# Reading a nanobody interface on a DsrE/DsrF-like protein

The starting design was a 117-residue nanobody (VHH) modelled against a DsrE/DsrF-like family protein from Peptoniphilus.

Target sequence: MKVIFHILELNKWQTNIQNIRDLLSNDAEAEIEVIVGSDAACLFGKYSGIDFDDLLNNPKVRITISKFGLENNNLDSTFLPAGVHVDDYIITRVAKLQHEGYAYIRL

Starting nanobody: QLQLVESGGGLVQAGGSLRLSCTASGSTSVLGWFRQGPGKEREFVAVILMKTGRIYYVDSVKGRFTISRDNAKNTLYLQMNSLKSEDTAVYYCAAIDAAYSRGIFYWGKGTRVTVSS

The predicted pose of the binder on its target:
Amino acid sequence: MKVIFHILELNKWQTNIQNIRDLLSNDAEAEIEVIVGSDAACLFGKYSGIDFDDLLNNPKVRITISKFGLENNNLDSTFLPAGVHVDDYIITRVAKLQHEGYAYIRL
Amino acid sequence: QLQLVESGGGLVQAGGSLRLSCTASGSTSVLGWFRQGPGKEREFVAVILMKTGRIYYVDSVKGRFTISRDNAKNTLYLQMNSLKSEDTAVYYCAAIDAAYSRGIFYWGKGTRVTVSS
Repeated sequence: MKVIFHILELNKWQTNIQNIRDLLSNDAEAEIEVIVGSDAACLFGKYSGIDFDDLLNNPKVRITISKFGLENNNLDSTFLPAGVHVDDYIITRVAKLQHEGYAYIRL
Repeated sequence: QLQLVESGGGLVQAGGSLRLSCTASGSTSVLGWFRQGPGKEREFVAVILMKTGRIYYVDSVKGRFTISRDNAKNTLYLQMNSLKSEDTAVYYCAAIDAAYSRGIFYWGKGTRVTVSS
């Protein structure tokens, strides 16, 4: 199963993380693309108090953060833990993944 | 180093109200509240993004909790109305320091809120 979780609202990140964990518990071979844009980017930093190390360490999970979302809030890539990707063209990445057959989820 | 000092916690009956405050020692790009209830993981409650003024609340507190700020005092308030037993938690002020590109989260020591029936 190939799935995009598109997180745009800062207040939705915990719900998205829990649903990603639930999906992986039902299908350990699921390929998950977590795409974070807008203000939601502000919660994926080091020491955010939000534990997503299980996802960072899962080779089936890729987390990509919008460069614009970081810069709009005076942040850059040094804000993020190792293993998180930053992309200038997040909308293009979403469109490409959907074209490759990824299911799209925005909670 | 950015310092955050919370106050305003206490014991309150269900349906009651409390106001928490958090005073920051310097400029912030993000300032807000997280909480950790008994036996639960820390969860997001509410935040204000200082550059845009946008405010976010977790769904369970929308309509009951309100962020406001006093920029002269560098203080953020969380007005908590219609409190429920599930709101019982240690409430932590959290911030991202605006002065450093590192963007490290800073945490207060927390203030306890207990909602009794």

Numbering runs sequentially along each chain and follows no antibody scheme. Every structure here, and every gain, loss or tie, was a computational estimate rather than a measurement.

The nanobody lay across two neighbouring patches of the target. On the first, binder Y56 packed against target E9, L10, N11 and D39 and hydrogen-bonded to D39. That same aspartate formed a salt bridge with binder R54 and touched binder L49. Nearby, binder F44 and V47 rested on target L10, binder Y57 made a backbone hydrogen bond to target N11, and binder D59 paired with target K12.

The second patch centred on the target loop from F44 to I50. Binder I104, F105 and W107 lay along target Y47, S48 and G49, and binder F34 met target I50. Beside the loop, binder I96 packed against target L75 and F79, and binder V30 against target C42. Each mutant was built on the current lead, meaning the best design up to that point, and compared with it.

## Binder position 50 and the contact with target Y47

The first mutant carried M50L, and it retained about the predicted affinity of the starting design. Neither methionine nor leucine made a steady contact with the target, so this exchange of hydrophobic side chains probably had little to act on. A salt bridge appeared elsewhere, between binder E41 and target R21, without a clear benefit. The starting design remained the current lead.

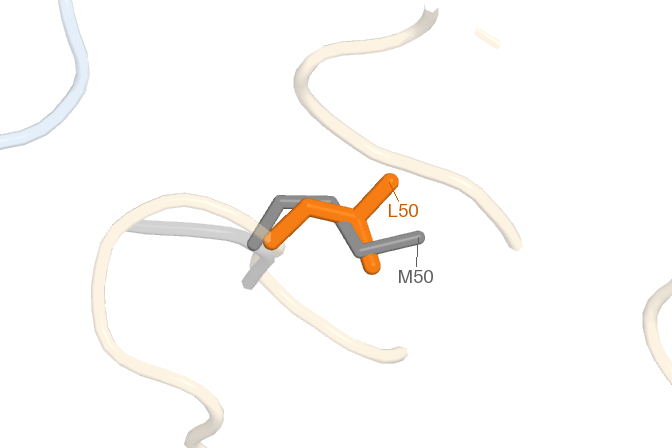
Binder M50L, with no target residue near enough to draw; close-ups show the old side chain in gray, the new one in orange and any target residues in blue. Here and below, any dashes link polar atoms that lie close in one sampled model; the description keeps to bonds found in a majority of the models.

With I104F, predicted target engagement was comparable to that of the current lead. Phenylalanine packed against target Y47 just as isoleucine had, and the bridge from binder E41 to target R21 showed up again. An aromatic ring beside a tyrosine can look attractive, but here an aliphatic side chain apparently served equally well. The replacement was not kept.

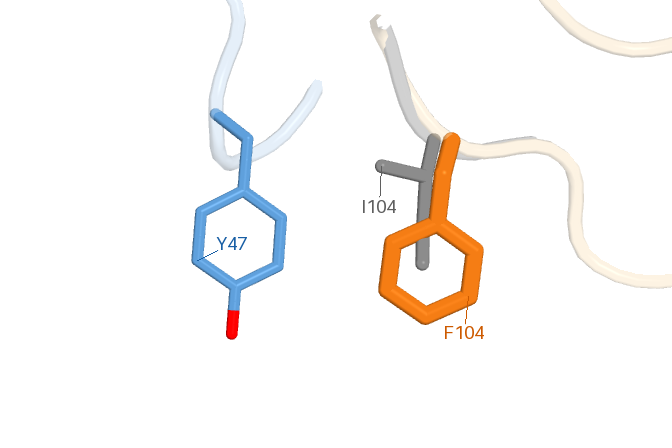
Binder I104F beside target Y47.

## Around target D39 and L10, with binder position 102

Where L49Y was made, predicted affinity fell sharply. Leucine had packed against target D39, whereas the tyrosine mutant could not be placed reliably on the target. That left no new contacts to inspect. One plausible reading is that the larger ring crowded the spot where binder R54 and Y56 also converged on that aspartate.

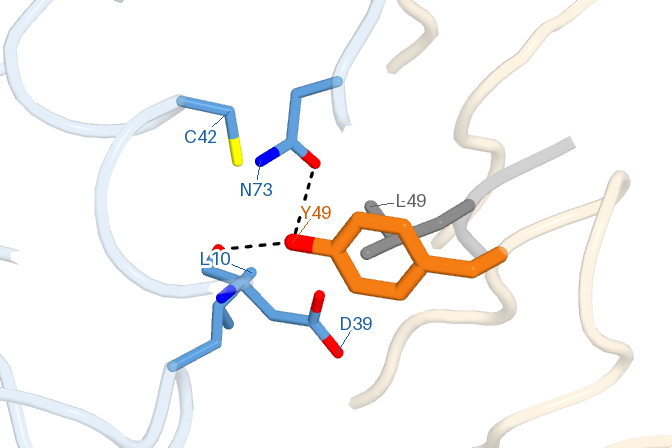
Binder L49Y with target L10, D39, C42 and N73.

It seemed from the prediction that R54Q left affinity lower than in the current lead. Arginine had formed a salt bridge with target D39, and glutamine only grazed that residue. Glutamine can donate hydrogen bonds, but it is shorter and uncharged, so the missing ion pair was the likely cost.

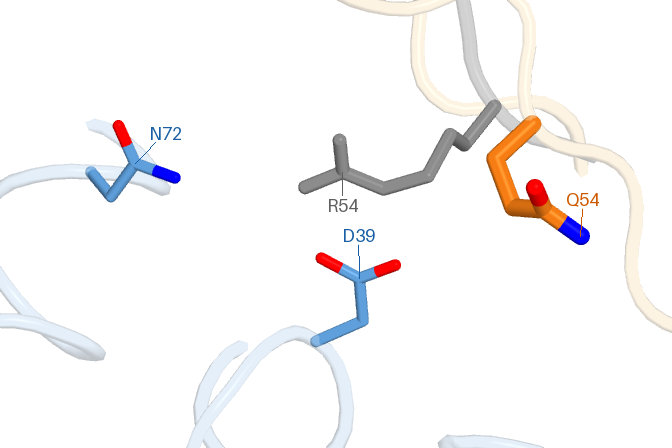
Binder R54Q with target D39 and N72.

L49H and Y56M together gave what was expected to be a far poorer binder than the current lead. Both original residues had touched target D39, and the tyrosine had also covered target E9, L10 and N11. The mutant had no dependable binding geometry. Methionine lacks the ring and hydroxyl of tyrosine, and histidine is more polar than leucine, but the loss could not be assigned to either replacement alone.

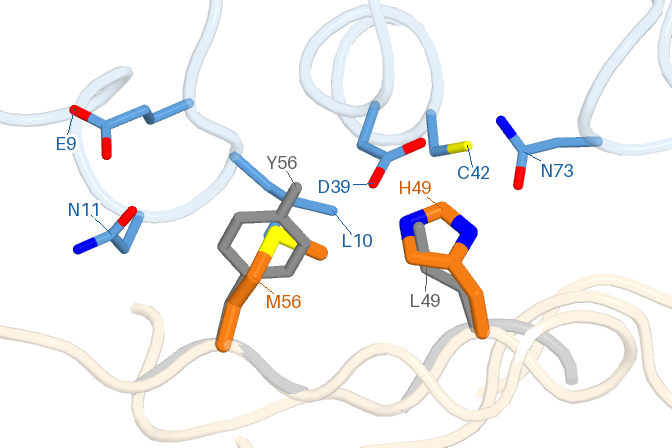
Binder L49H and Y56M laid onto the earlier design's pose, with target E9, L10, N11, D39, C42 and N73.

For R54K, computed affinity held at about the level of the current lead. Lysine preserved the salt bridge with target D39. Set beside the glutamine result, this suggested that the position needed a positive charge within reach of the aspartate, and that arginine's particular shape mattered less. With no gain from the swap, R54 stayed.

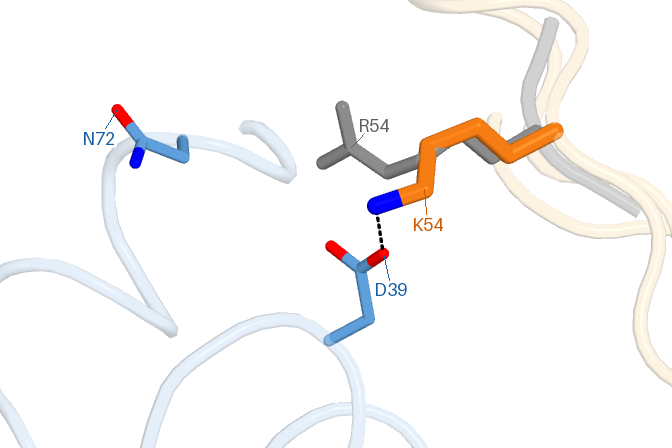
Binder R54K with target D39 and N72.

The joint effect of R54L and R102M was a large reduction in predicted target engagement. Leucine could not supply the salt bridge from binder position 54 to target D39, while binder R102 had shown no steady contact to lose. The mutant's placement was uncertain. Losing the bridge fitted the earlier results at position 54, although two positive charges went at once and their shares could not be separated.

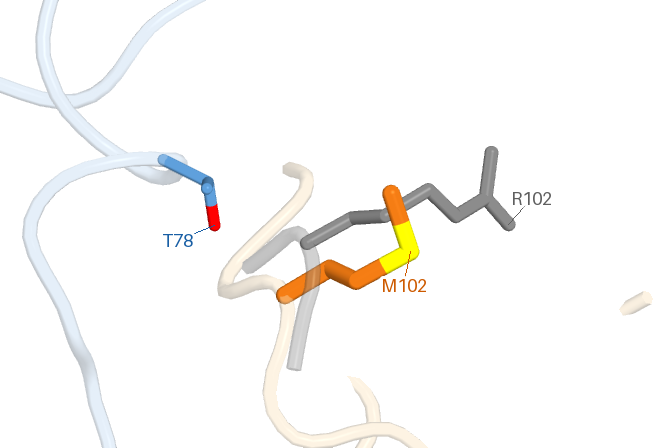
The binder's R102M replacement with target T78.

When R102E was made on its own, modelled affinity dropped below that of the current lead. The arginine had no stable partner on the target, and the glutamate mutant gave no trustworthy pose, so the contacts did not explain the result. Reversing a charge may have altered longer-range electrostatics or the shape of the binder loop.

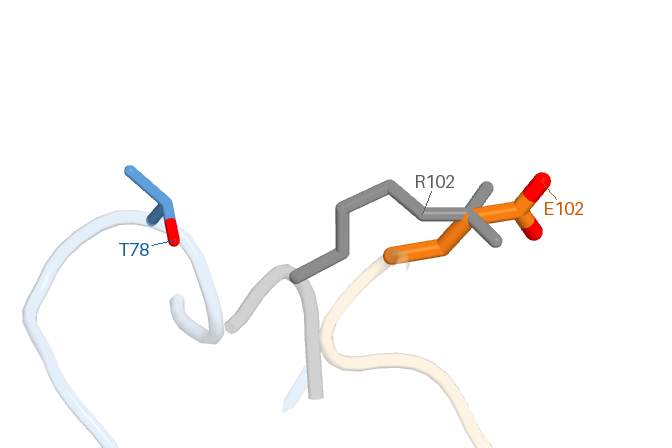
Binder R102E with target T78.

Y56S combined with R102S appeared to leave predicted affinity much lower. Serine is far too short to reproduce the reach of binder Y56 across target E9, L10, N11 and D39, and no convincing arrangement of the complex emerged. Binder R102 had no steady contact, but the glutamate result was a reason not to assume that replacing it was harmless.

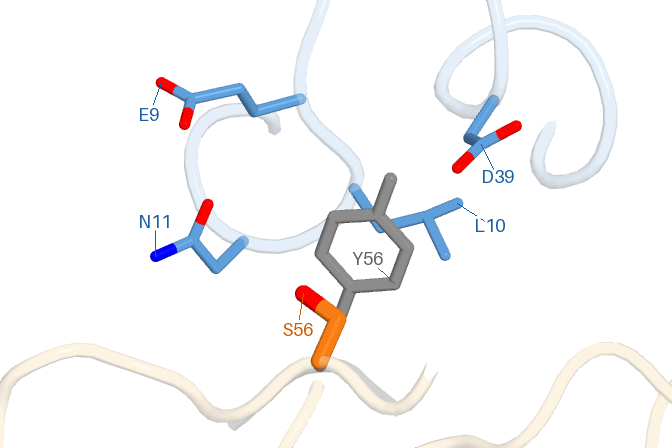
Binder Y56S from the double mutant, with target E9, L10, N11 and D39.

Y56S alone was predicted to make a poorer binder than the current lead. It removed the ring that had packed across the patch, along with the hydroxyl positioned on target D39, and the pose was again unresolved. The decline was smaller than in the double mutant, which suggested that R102S had added to the damage there.

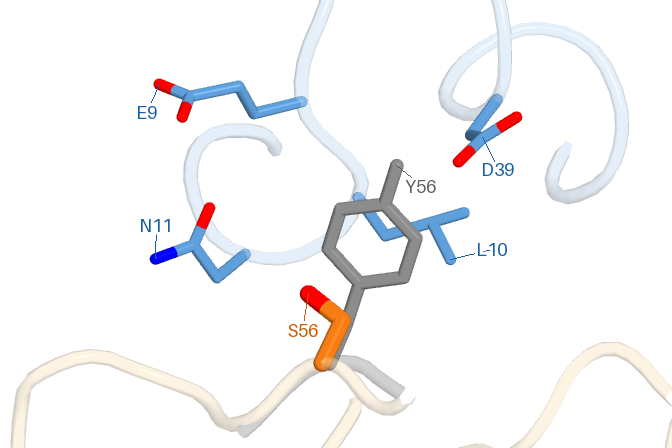
Binder Y56S as a single replacement, with target E9, L10, N11 and D39.

With Y56L, computed affinity was greatly diminished against the current lead. Leucine offered hydrophobic bulk, but neither a flat aromatic face nor a hydrogen bond to target D39, and the binder could not be positioned with confidence. Bulk alone seemed a poor match for a surface where target L10 was accompanied by the polar E9, N11 and D39.

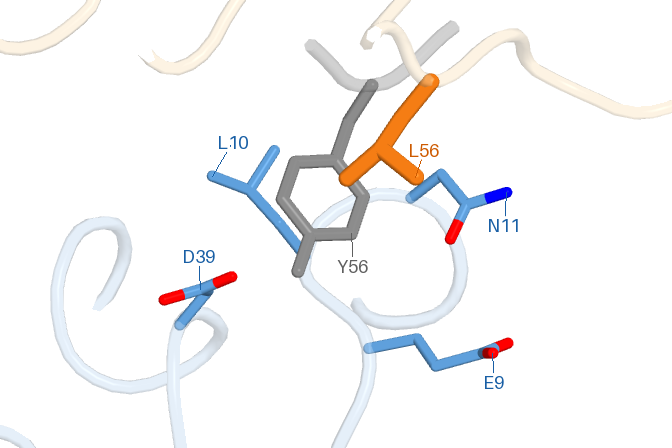
Binder Y56L with target E9, L10, N11 and D39.

V47W strongly reduced predicted engagement of the target. Valine had made a compact hydrophobic contact with target L10, and the tryptophan mutant yielded no reliable complex. Since both side chains are largely nonpolar, size was the likelier problem, with too little room for an indole ring. The starting design was still the current lead.

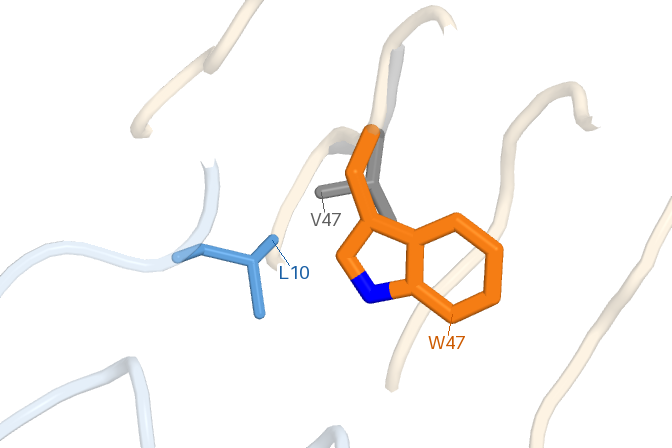
Binder V47W beside target L10.

## The target loop around K46 and its flanks

Where I96L and A99R were made together, predicted affinity was roughly preserved. Isoleucine had packed against target L75 and F79, while leucine kept only the F79 contact. Binder position 99 made no lasting contact as either alanine or arginine. The packing on target L75 therefore looked dispensable, unless the two replacements offset each other. Neither was carried forward.

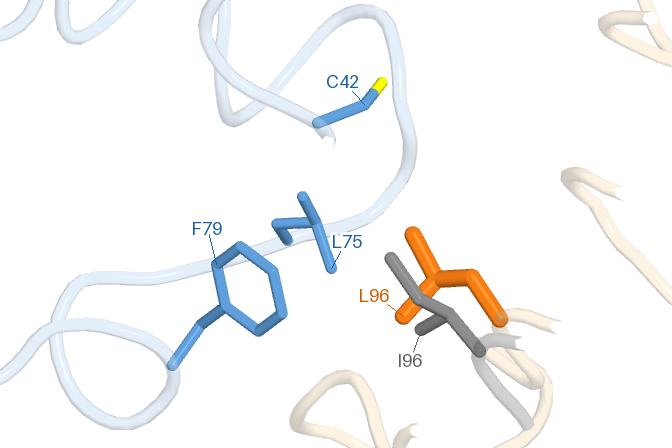
The binder's I96L replacement with target C42, L75 and F79.

By the computed estimate, I96K left affinity higher than in the current lead. Lysine gave up the packing on target L75 and F79 and instead hydrogen-bonded to the backbone of target C42 and F44. Its long, flexible chain ends in an ammonium group that can donate to backbone carbonyls, which neither isoleucine nor leucine can do with its side chain.

The neighbouring contacts shifted too. Binder G103 and F105 gained backbone-to-backbone hydrogen bonds with target K46, and binder I104 took over from F105 in contacting target F79. The gain may thus have reflected better seating of the whole binder loop. The I96K mutant became the current lead.

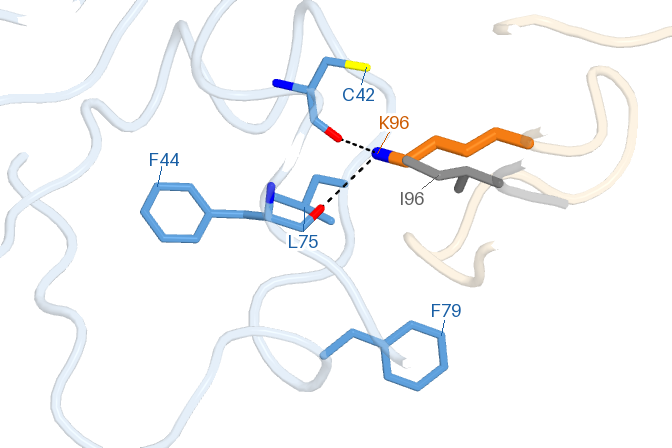
Binder I96K with target C42, F44, L75 and F79.

I104L, made on that new background, was expected to bind on par with the current lead. Isoleucine had touched target Y47 and F79, and leucine touched target K46 and Y47. As with phenylalanine earlier, the Y47 contact survived, suggesting tolerance for several hydrophobic shapes. Binder I104 was kept.

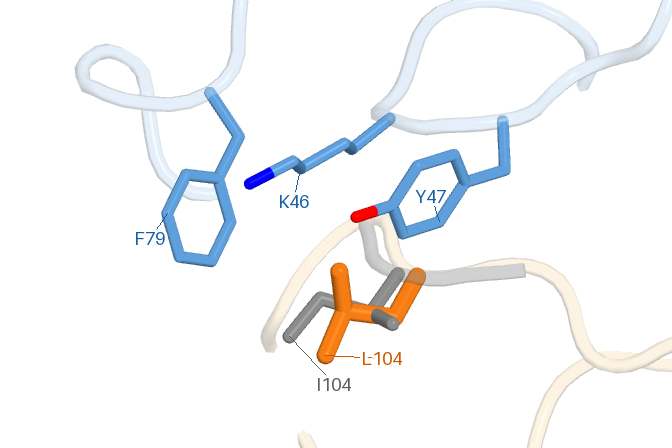
Binder I104L with target K46, Y47 and F79.

## Target D39 and the backbone near C42

For Y56N, predicted affinity declined relative to the current lead. Asparagine still packed against target L10 but lost the contacts with target E9, N11 and D39, including the hydrogen bond. Binder L49 picked up a contact with target C42, which did not make up the difference. As with serine, a polar group without tyrosine's reach appeared insufficient.

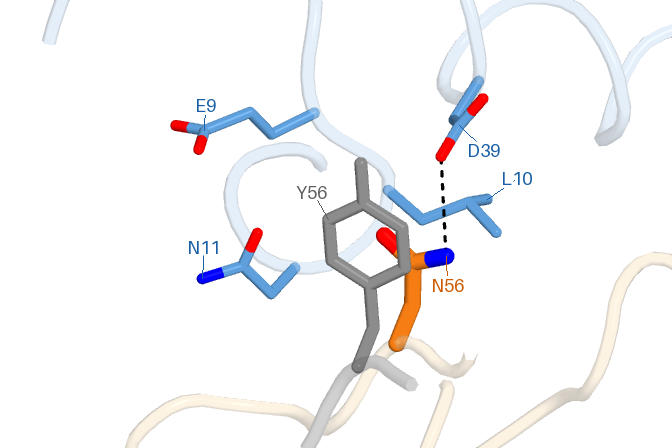
Binder Y56N with target E9, L10, N11 and D39.

Pairing L49F with K96P cut modelled target engagement severely. The mutant had no well-defined pose. Proline could not reproduce lysine's hydrogen bonds to target C42 and F44, and it also restricts the backbone. Phenylalanine put a ring where leucine had met target D39, recalling L49Y. Either replacement could have been responsible, and both were dropped.

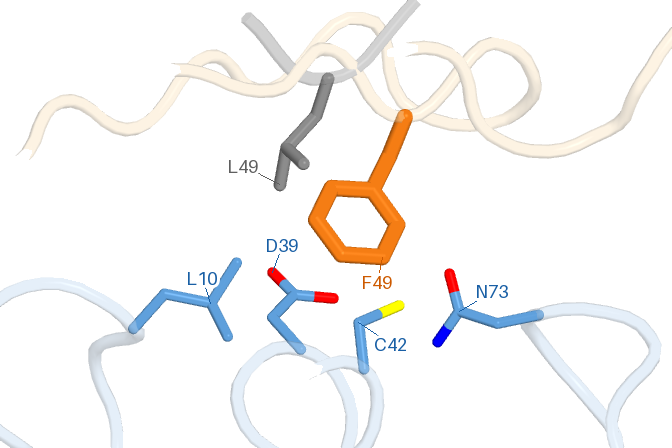
The binder's L49F replacement with target L10, D39, C42 and N73.

## Target N74 to F79 and the C42 surface

Once Y100D was made, predicted affinity climbed above that of the current lead. Tyrosine had made no steady contact, and aspartate only brushed target N74, so the side chain's own contacts explained little. Next door, binder S101 gained a backbone-to-backbone hydrogen bond with target D76, while binder I104 lost its contact with target F79. The benefit may have come indirectly, through a shift in the binder loop. Y100D joined I96K in the current lead.

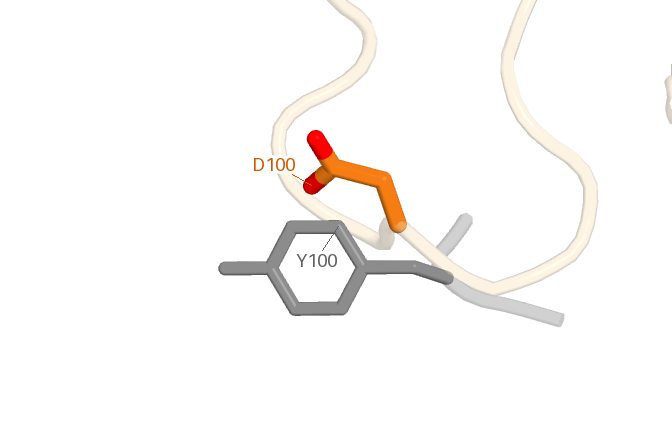
Binder Y100D, with no target residue close enough to be drawn.

V30F and R102G together appeared to leave computed affinity higher. In the current lead, binder V30 had only skimmed target C42, whereas phenylalanine packed against both C42 and L43, a plausible fit for a larger nonpolar group. Binder R102 had by then come to rest on target F79, and glycine instead made glancing contacts with target F44, N74 and L75.

Elsewhere, binder L49 gained packing on target L10 and binder I104 regained target F79, while binder S101 lost a contact with target N74. Better filling at position 30 and more backbone freedom at position 102 were both reasonable explanations, but neither replacement was tested alone. Both were carried forward.

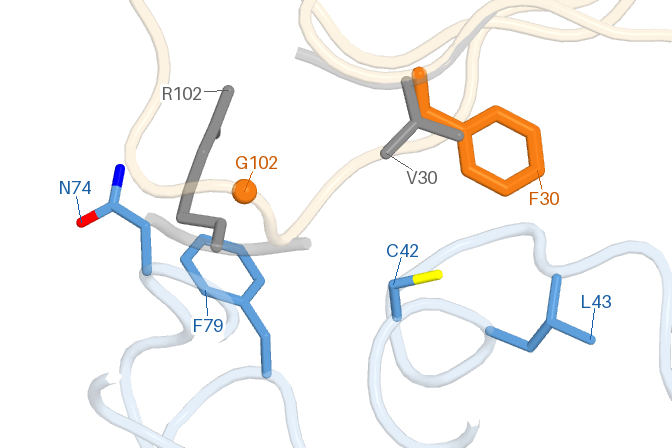
Binder V30F and R102G with target C42, L43, N74 and F79.

## The interface as a whole

The best design of the series combined V30F, I96K, Y100D and R102G. It was predicted to bind far better than the starting design, and its interface was modelled with confidence.

Final nanobody: QLQLVESGGGLVQAGGSLRLSCTASGSTSFLGWFRQGPGKEREFVAVILMKTGRIYYVDSVKGRFTISRDNAKNTLYLQMNSLKSEDTAVYYCAAKDAADSGGIFYWGKGTRVTVSS

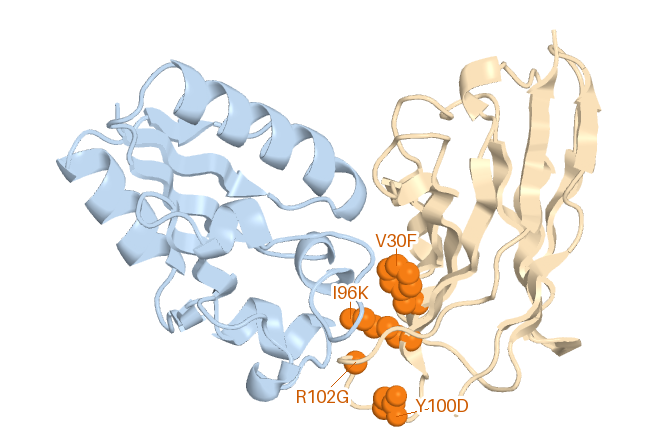
The whole final complex, with the target in pale blue, the binder in pale orange and the side chains that differ from the start as orange spheres.

Around target D39 and L10, the predictions favored tyrosine at binder position 56, for its broad packing and hydrogen bond, and a positive charge at position 54, either arginine or lysine. Beside these, they favored modest aliphatic side chains, with valine at binder position 47 and leucine at 49. Binder F44, Y57 and D59 completed this patch but were never varied.

Along the target loop, they favored lysine at binder position 96 to reach the backbone of target C42 and F44, together with backbone pairing to target K46 and a hydrophobic residue at binder position 104 against target Y47. Binder F34, F105 and W107, also unvaried, supplied aromatic packing. Aspartate was preferred to tyrosine at binder position 100, and F30 and G102 were favored as a pair.

The changes to avoid in the binder, on these predictions, were large rings at positions 47 and 49, loss of the charge at 54, smaller substitutes for Y56 and, at least in the starting background, glutamate at 102.